Interviewer: The target is the ribosome-associated heat shock protein implicated in recycling of the 50S subunit, from Synergistales.

Target sequence: MRLDKYLKLSCLVKRRSVAAEMIDAGAVRLNGRPVKPASDVSDGDIVSVAFPFRLVEARVISSDERALRRGEPAAEIVAERRLDPEKNPWDDQAESLQGGHK

Starting nanobody: DVQLVESGGGLVQAGGSLRLSCAASGFTRRPYLMYWGRQAPGKGREWVSGIAYDDGTTAYASSVKGRFTISRDNAKNTLYLQMNNLKPEDTALYYCARRLLALPSDTYWGQGTQVTVSS

The two are predicted to dock like this:
């Protein structure tokens, strides 16, 4: 399944066009790597999404469109942390959710 | 000719309240998010509160959560920060910031408004 379609069908992103814009802007990674809207998503992949104020990482449970439209689980959230809107979300020096103490 | 103009700062006693405003003008594109930051004398800048423009989601730094409320008026192109139960450690120059893109490479900042909280 295309990554932008998966983000929409999994409800990680509300609109497919927004998902494509986020991917093009570098706000989405797949298995830790940069991606394109047309990148393929497979079961077991880790999708990381940098929202305005938080980073969400999800394991792909199902990338089958028919299963998702029947209401089967799309994703399992495996991590979530706050983002400082002034920092690059992919910086390896990014800290845990400790606020401004660093 | 773009502008972000902060207002509503001032001197207030601890426990008091202030409402900051940030009027945006001259921008032709919808931002990805807007936020308030602050800088105390001799300290680095920290973000305070932000609002995502796609869905209106708000977020707060842990130091201000429960005391500050961010909001916006789209008709007036204005961002607000209601600050309640102010503490001396809230003393800072408060900035409005506008970020156009999902990554932080294109951020415009205003000049700031001073907030001083006396004990």

Designer: All structures and binding outcomes here are computed predictions, not measurements.

Interviewer: Numbering each chain sequentially, how would A52S in the binder's CDR2 change engagement?

Designer: Predicted engagement stays about the same. Serine rests against target P52 just as alanine does, so a small polar group seems tolerated. Binder Y35 loses its hydrogen bond to target E86, and the edit is not kept.

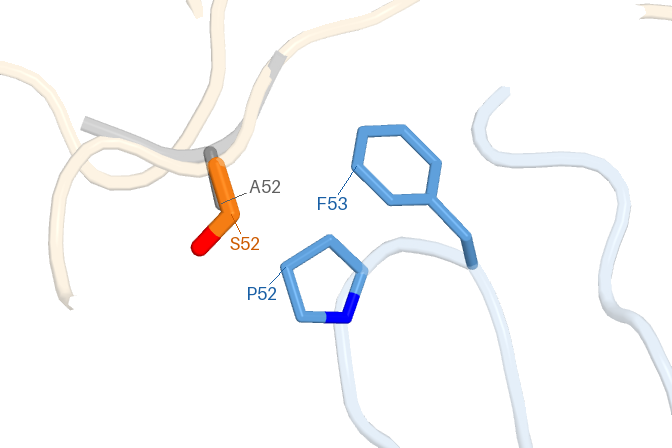
A52S beside target P52 and F53, with the old side chain gray, the new one orange and target residues blue. Only one of the repeated predictions is pictured each time, with dashes for its possible hydrogen bonds; the text counts only contacts that most of the models share.

Interviewer: Does the T57F mutant outperform the parent sequence?

Designer: No, its predicted performance is on par, so the parent stays. Threonine at this CDR2 position only grazes target F53, and the larger ring does no more.

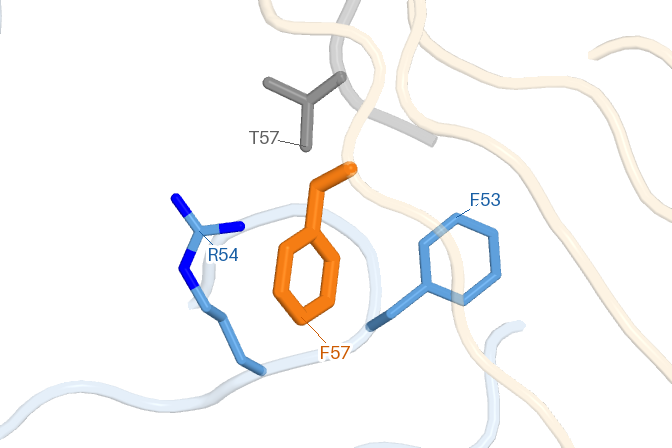
T57F with target F53 and R54.

Interviewer: Does A102F, in CDR3, make a better or a worse binder?

Designer: Neither; predicted binding is comparable, and alanine stays. Alanine contacts target A27, while phenylalanine also reaches E21, M22 and A25 on the adjoining helix. Covering more surface brings no evident gain here.

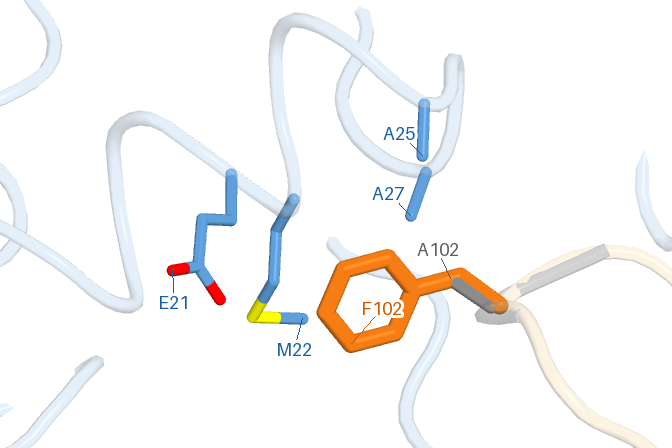
A102F with target E21, M22, A25 and A27.

Interviewer: Is L33K, in CDR1, an improvement on the parent sequence?

Designer: No, it is a predicted step backward. Leucine lies against target P52 and P85, whereas the lysine mutant cannot be placed reliably. Those proline rings probably suit a nonpolar neighbor better than a charged one.

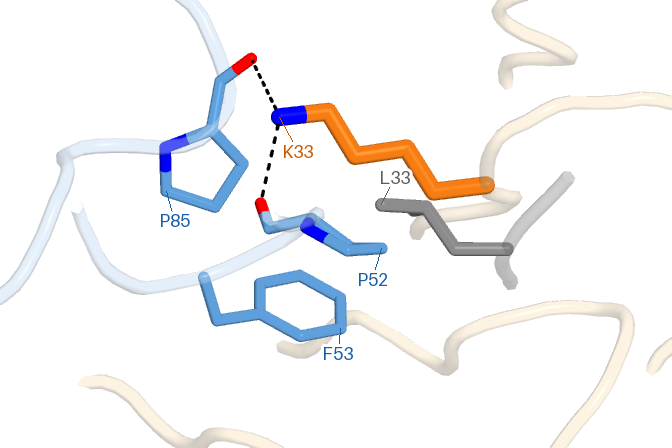
L33K with target P52, F53 and P85.

Interviewer: Does Y32H, next door, make the binder stickier?

Designer: No, it is modelled as about equally sticky and is not kept. Histidine preserves tyrosine's packing against target P52, perhaps because both offer a flat ring. Elsewhere, binder W47 gains target F53, and binder P104 loses target E86.

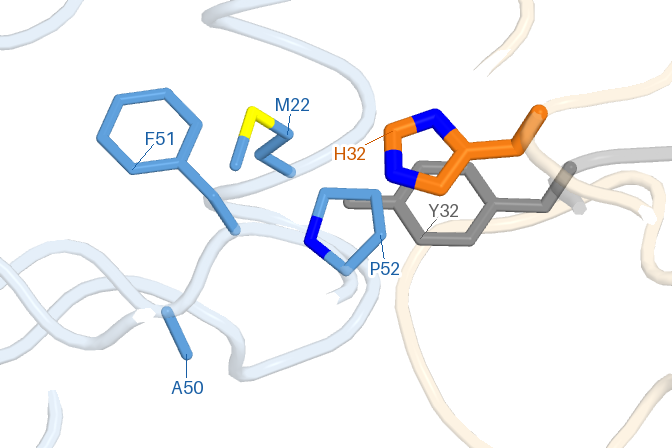
Y32H with target M22, A50, F51 and P52.

Interviewer: Predict the consequence of I51L for engagement.

Designer: Probably no change. Both isomers only brush target F53 from CDR2, so moving the branch point seems to matter little. Isoleucine stays.

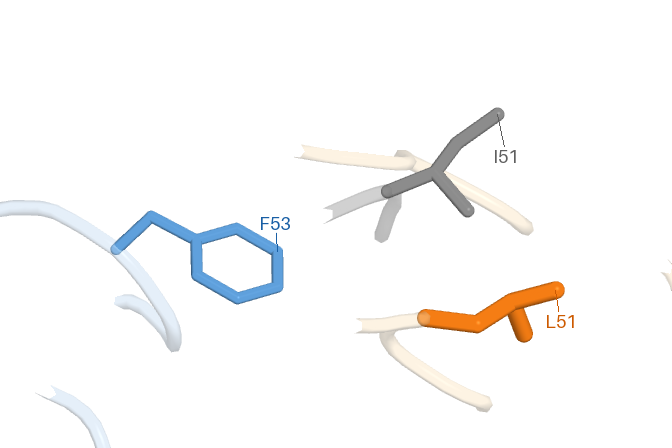
I51L with target F53.

Interviewer: How would Y32L change engagement?

Designer: It weakens predicted engagement. Tyrosine sits against target P52, but with leucine no dependable binding arrangement emerges. Since histidine is tolerated, ring shape may matter more than hydrophobicity alone.

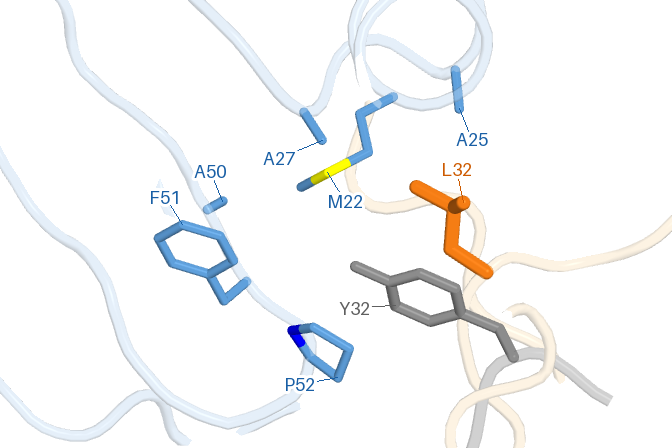
Y32L with target M22, A25, A27, A50, F51 and P52.

Interviewer: Does L100D, in CDR3, outperform the parent sequence?

Designer: Yes, it is predicted to, and it is carried forward. Leucine has no consistent target contact, and aspartate only skims target A25. Binder W47 gains packing against target F53 and E86, while binder Y35 loses its contact with P85 and its hydrogen bond to E86. The benefit may be indirect, through a shift in how the binder sits.

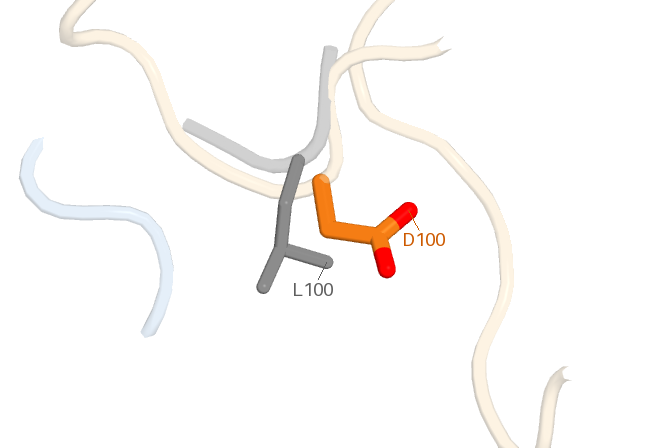
L100D, with the old binder laid onto the new pose and no target residue close enough to draw.

Interviewer: Is the binder better or worse with R30D, in CDR1?

Designer: Worse, by the prediction. In the parent sequence, arginine forms a salt bridge with E21 on the target's helix. Aspartate has no lasting contact and may be repelled by that glutamate. Binder W47 also loses target E86, and new contacts from binder Y35, R45 and Y95 to target P85 or E86 apparently fail to compensate.

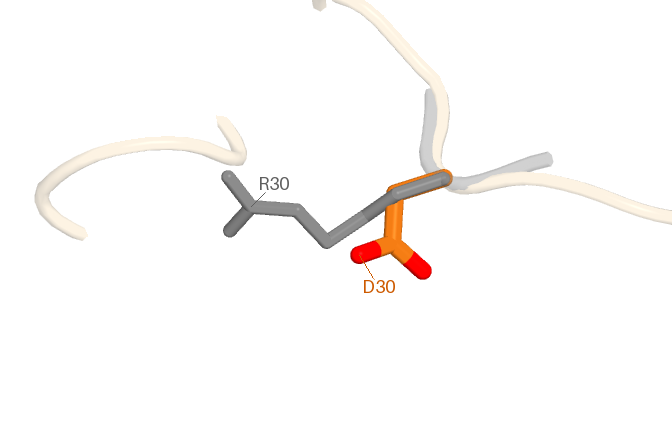
R30D, with the old binder overlaid on the new pose and no target residue near enough to show.

Interviewer: Is Y32L an improvement now that the parent sequence carries D100?

Designer: No, it is a large predicted step backward. Tyrosine now packs against target A27 and P52 and hydrogen-bonds to the backbone of A50, while the mutant again has no reliable placement. With tyrosine doing more, there may be more to lose.

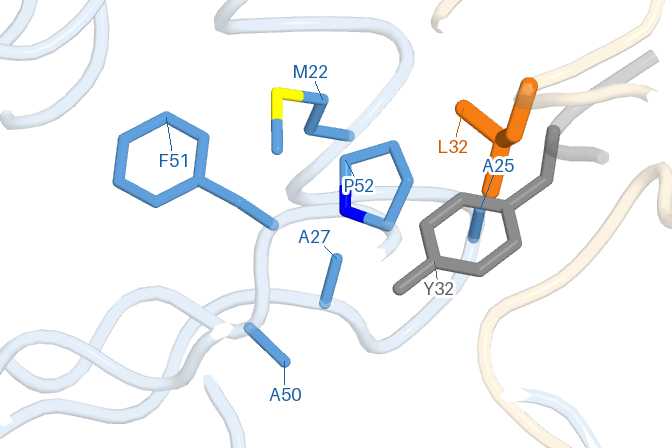
Y32L in the D100 background, with target M22, A25, A27, A50, F51 and P52.

Interviewer: Does L103N, in CDR3, make the binder stickier?

Designer: Yes, it is predicted to be stickier, and it joins the parent sequence. Leucine lightly touches target N88, P89 and W90; asparagine only brushes N88. These contacts don't explain the gain, though a polar side chain may suit a position on the rim of the interface.

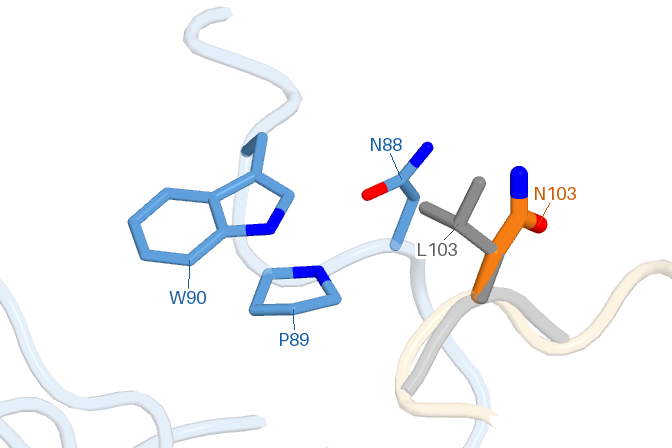
L103N with target N88, P89 and W90.

Interviewer: What do you predict for engagement with A102R?

Designer: Probably far weaker engagement. Alanine tucks against target A27, and its backbone now hydrogen-bonds to that of target A25. The arginine mutant yields no trustworthy pose. Phenylalanine is tolerated in an earlier parent, so bulk alone may not be the cause; a charge beside this nonpolar patch could be.

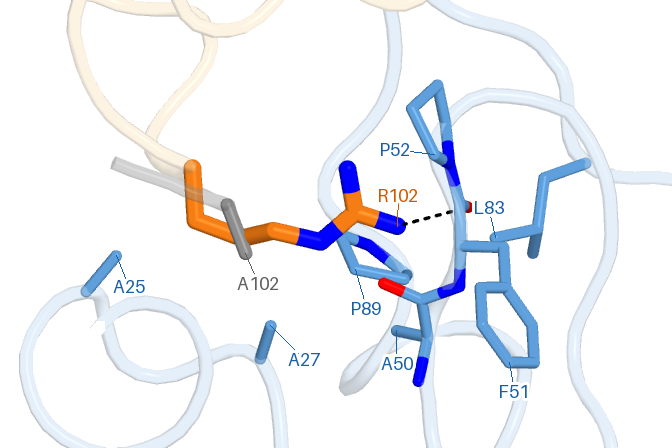
A102R with target A25, A27, A50, F51, P52, L83 and P89.

Interviewer: How would T57V change engagement?

Designer: It greatly weakens predicted engagement. Valine grazes target F53 just as threonine does, so the local contacts don't explain it. Elsewhere, binder Y32 loses target A27, binder D54 trades target F51 for V18, and binder A102 loses its backbone bond to target A25, though binder Y35 gains target E86. The binder may settle differently, but the earlier neutral T57F argues against a simple need for the hydroxyl.

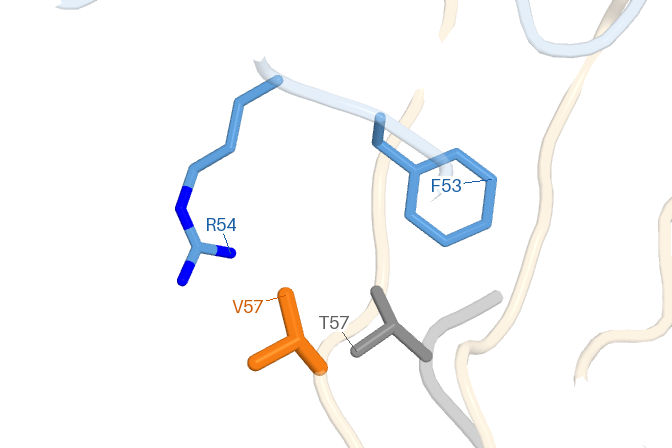
T57V with target F53 and R54.

Interviewer: Does the Y32I mutant outperform the parent sequence?

Designer: No, it is predicted to fall far short. Tyrosine contacts target A27, P52 and the A50 backbone, while this mutant cannot be positioned with confidence. As with leucine, a branched aliphatic chain seems a poor substitute for a ring.

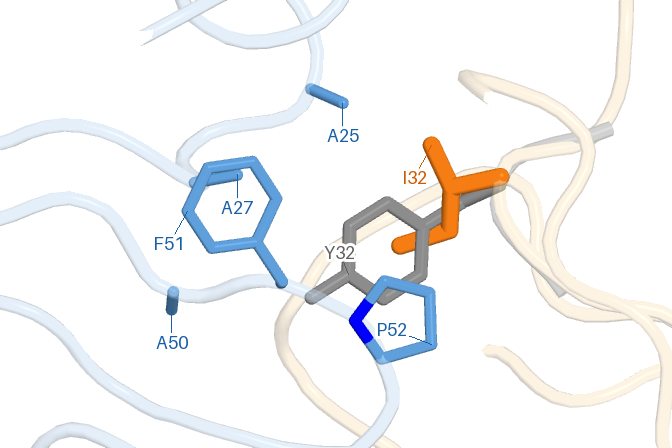
Y32I with target A25, A27, A50, F51 and P52.

Interviewer: Does R30N give a better or a worse binder?

Designer: A far worse one, as modelled. Arginine both packs against target E21 and pairs with its charge, and the asparagine mutant has no convincing pose. With acidic and neutral replacements both faring worse, arginine's charge, reach or both probably matter.

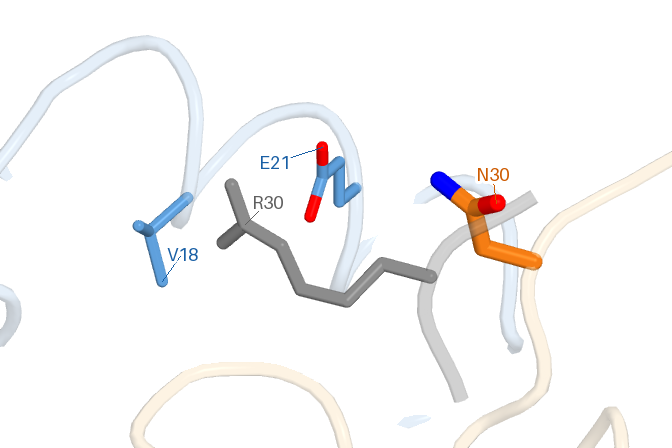
R30N with target V18 and E21.

Interviewer: Is D54S, in CDR2, an improvement on the parent sequence?

Designer: Yes, a predicted improvement, and it is kept. Aspartate, salt-bridged to target R15 in the starting design, lies against target M22 and F51 in this parent. Serine keeps only M22, and binder A102 gains target P89. Removing a charge from hydrophobic surroundings plausibly helps.

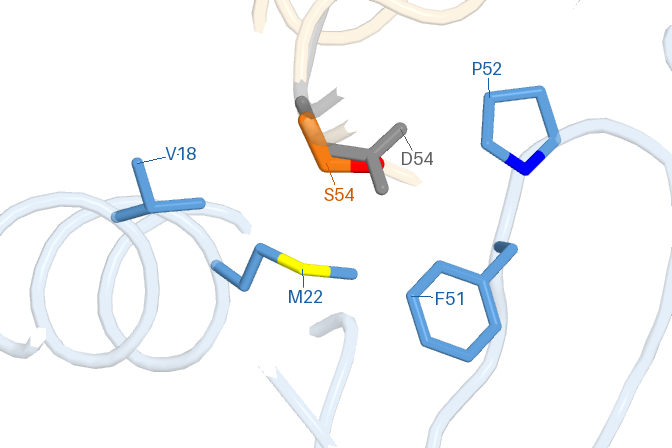
D54S with target V18, M22, F51 and P52.

Interviewer: Which design ranks highest overall?

Designer: The one carrying L100D, L103N and D54S. Its predicted binding is far better than the starting design's, though the modelled interface is only moderately confident.

Its sequence: DVQLVESGGGLVQAGGSLRLSCAASGFTRRPYLMYWGRQAPGKGREWVSGIAYSDGTTAYASSVKGRFTISRDNAKNTLYLQMNNLKPEDTALYYCARRDLANPSDTYWGQGTQVTVSS

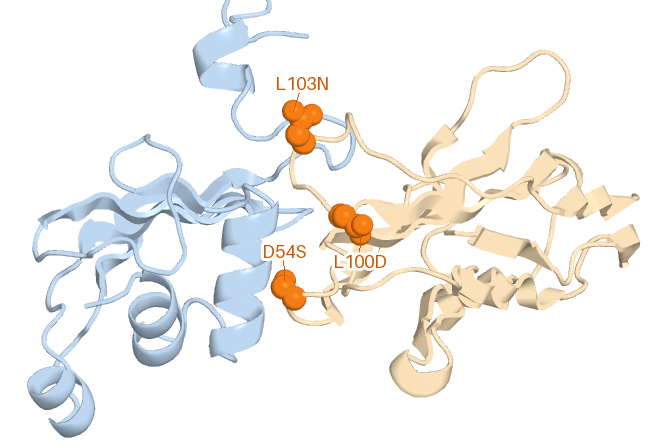
The whole final complex, with the target pale blue, the binder pale orange and side chains that differ from the start as orange spheres.

Interviewer: What does this target want from a binder?

Designer: In CDR1, the predictions favor arginine at 30 to pair with target E21, a flat ring at 32 against target P52, and a nonpolar residue at 33 against target P52 and F53. Tyrosine at 32 also bonds to the target's A50 backbone.

Binder W47, A52 and A59 gather around target F53. In CDR3, L101 and A102 meet target A25, while R99 and P104 hold the target loop from P85 to N88. Of these, only 52 and 102 are varied, and neither improves on alanine; the case for the others rests on modelled contacts alone.

The predictions also favor small, neutral serine at binder position 54, and aspartate at 100 and asparagine at 103 over leucines that make little contact. They disfavor lysine at 33, arginine at 102, branched aliphatic residues at 32, short replacements for arginine at 30, and valine at 57, however conservative that edit looks.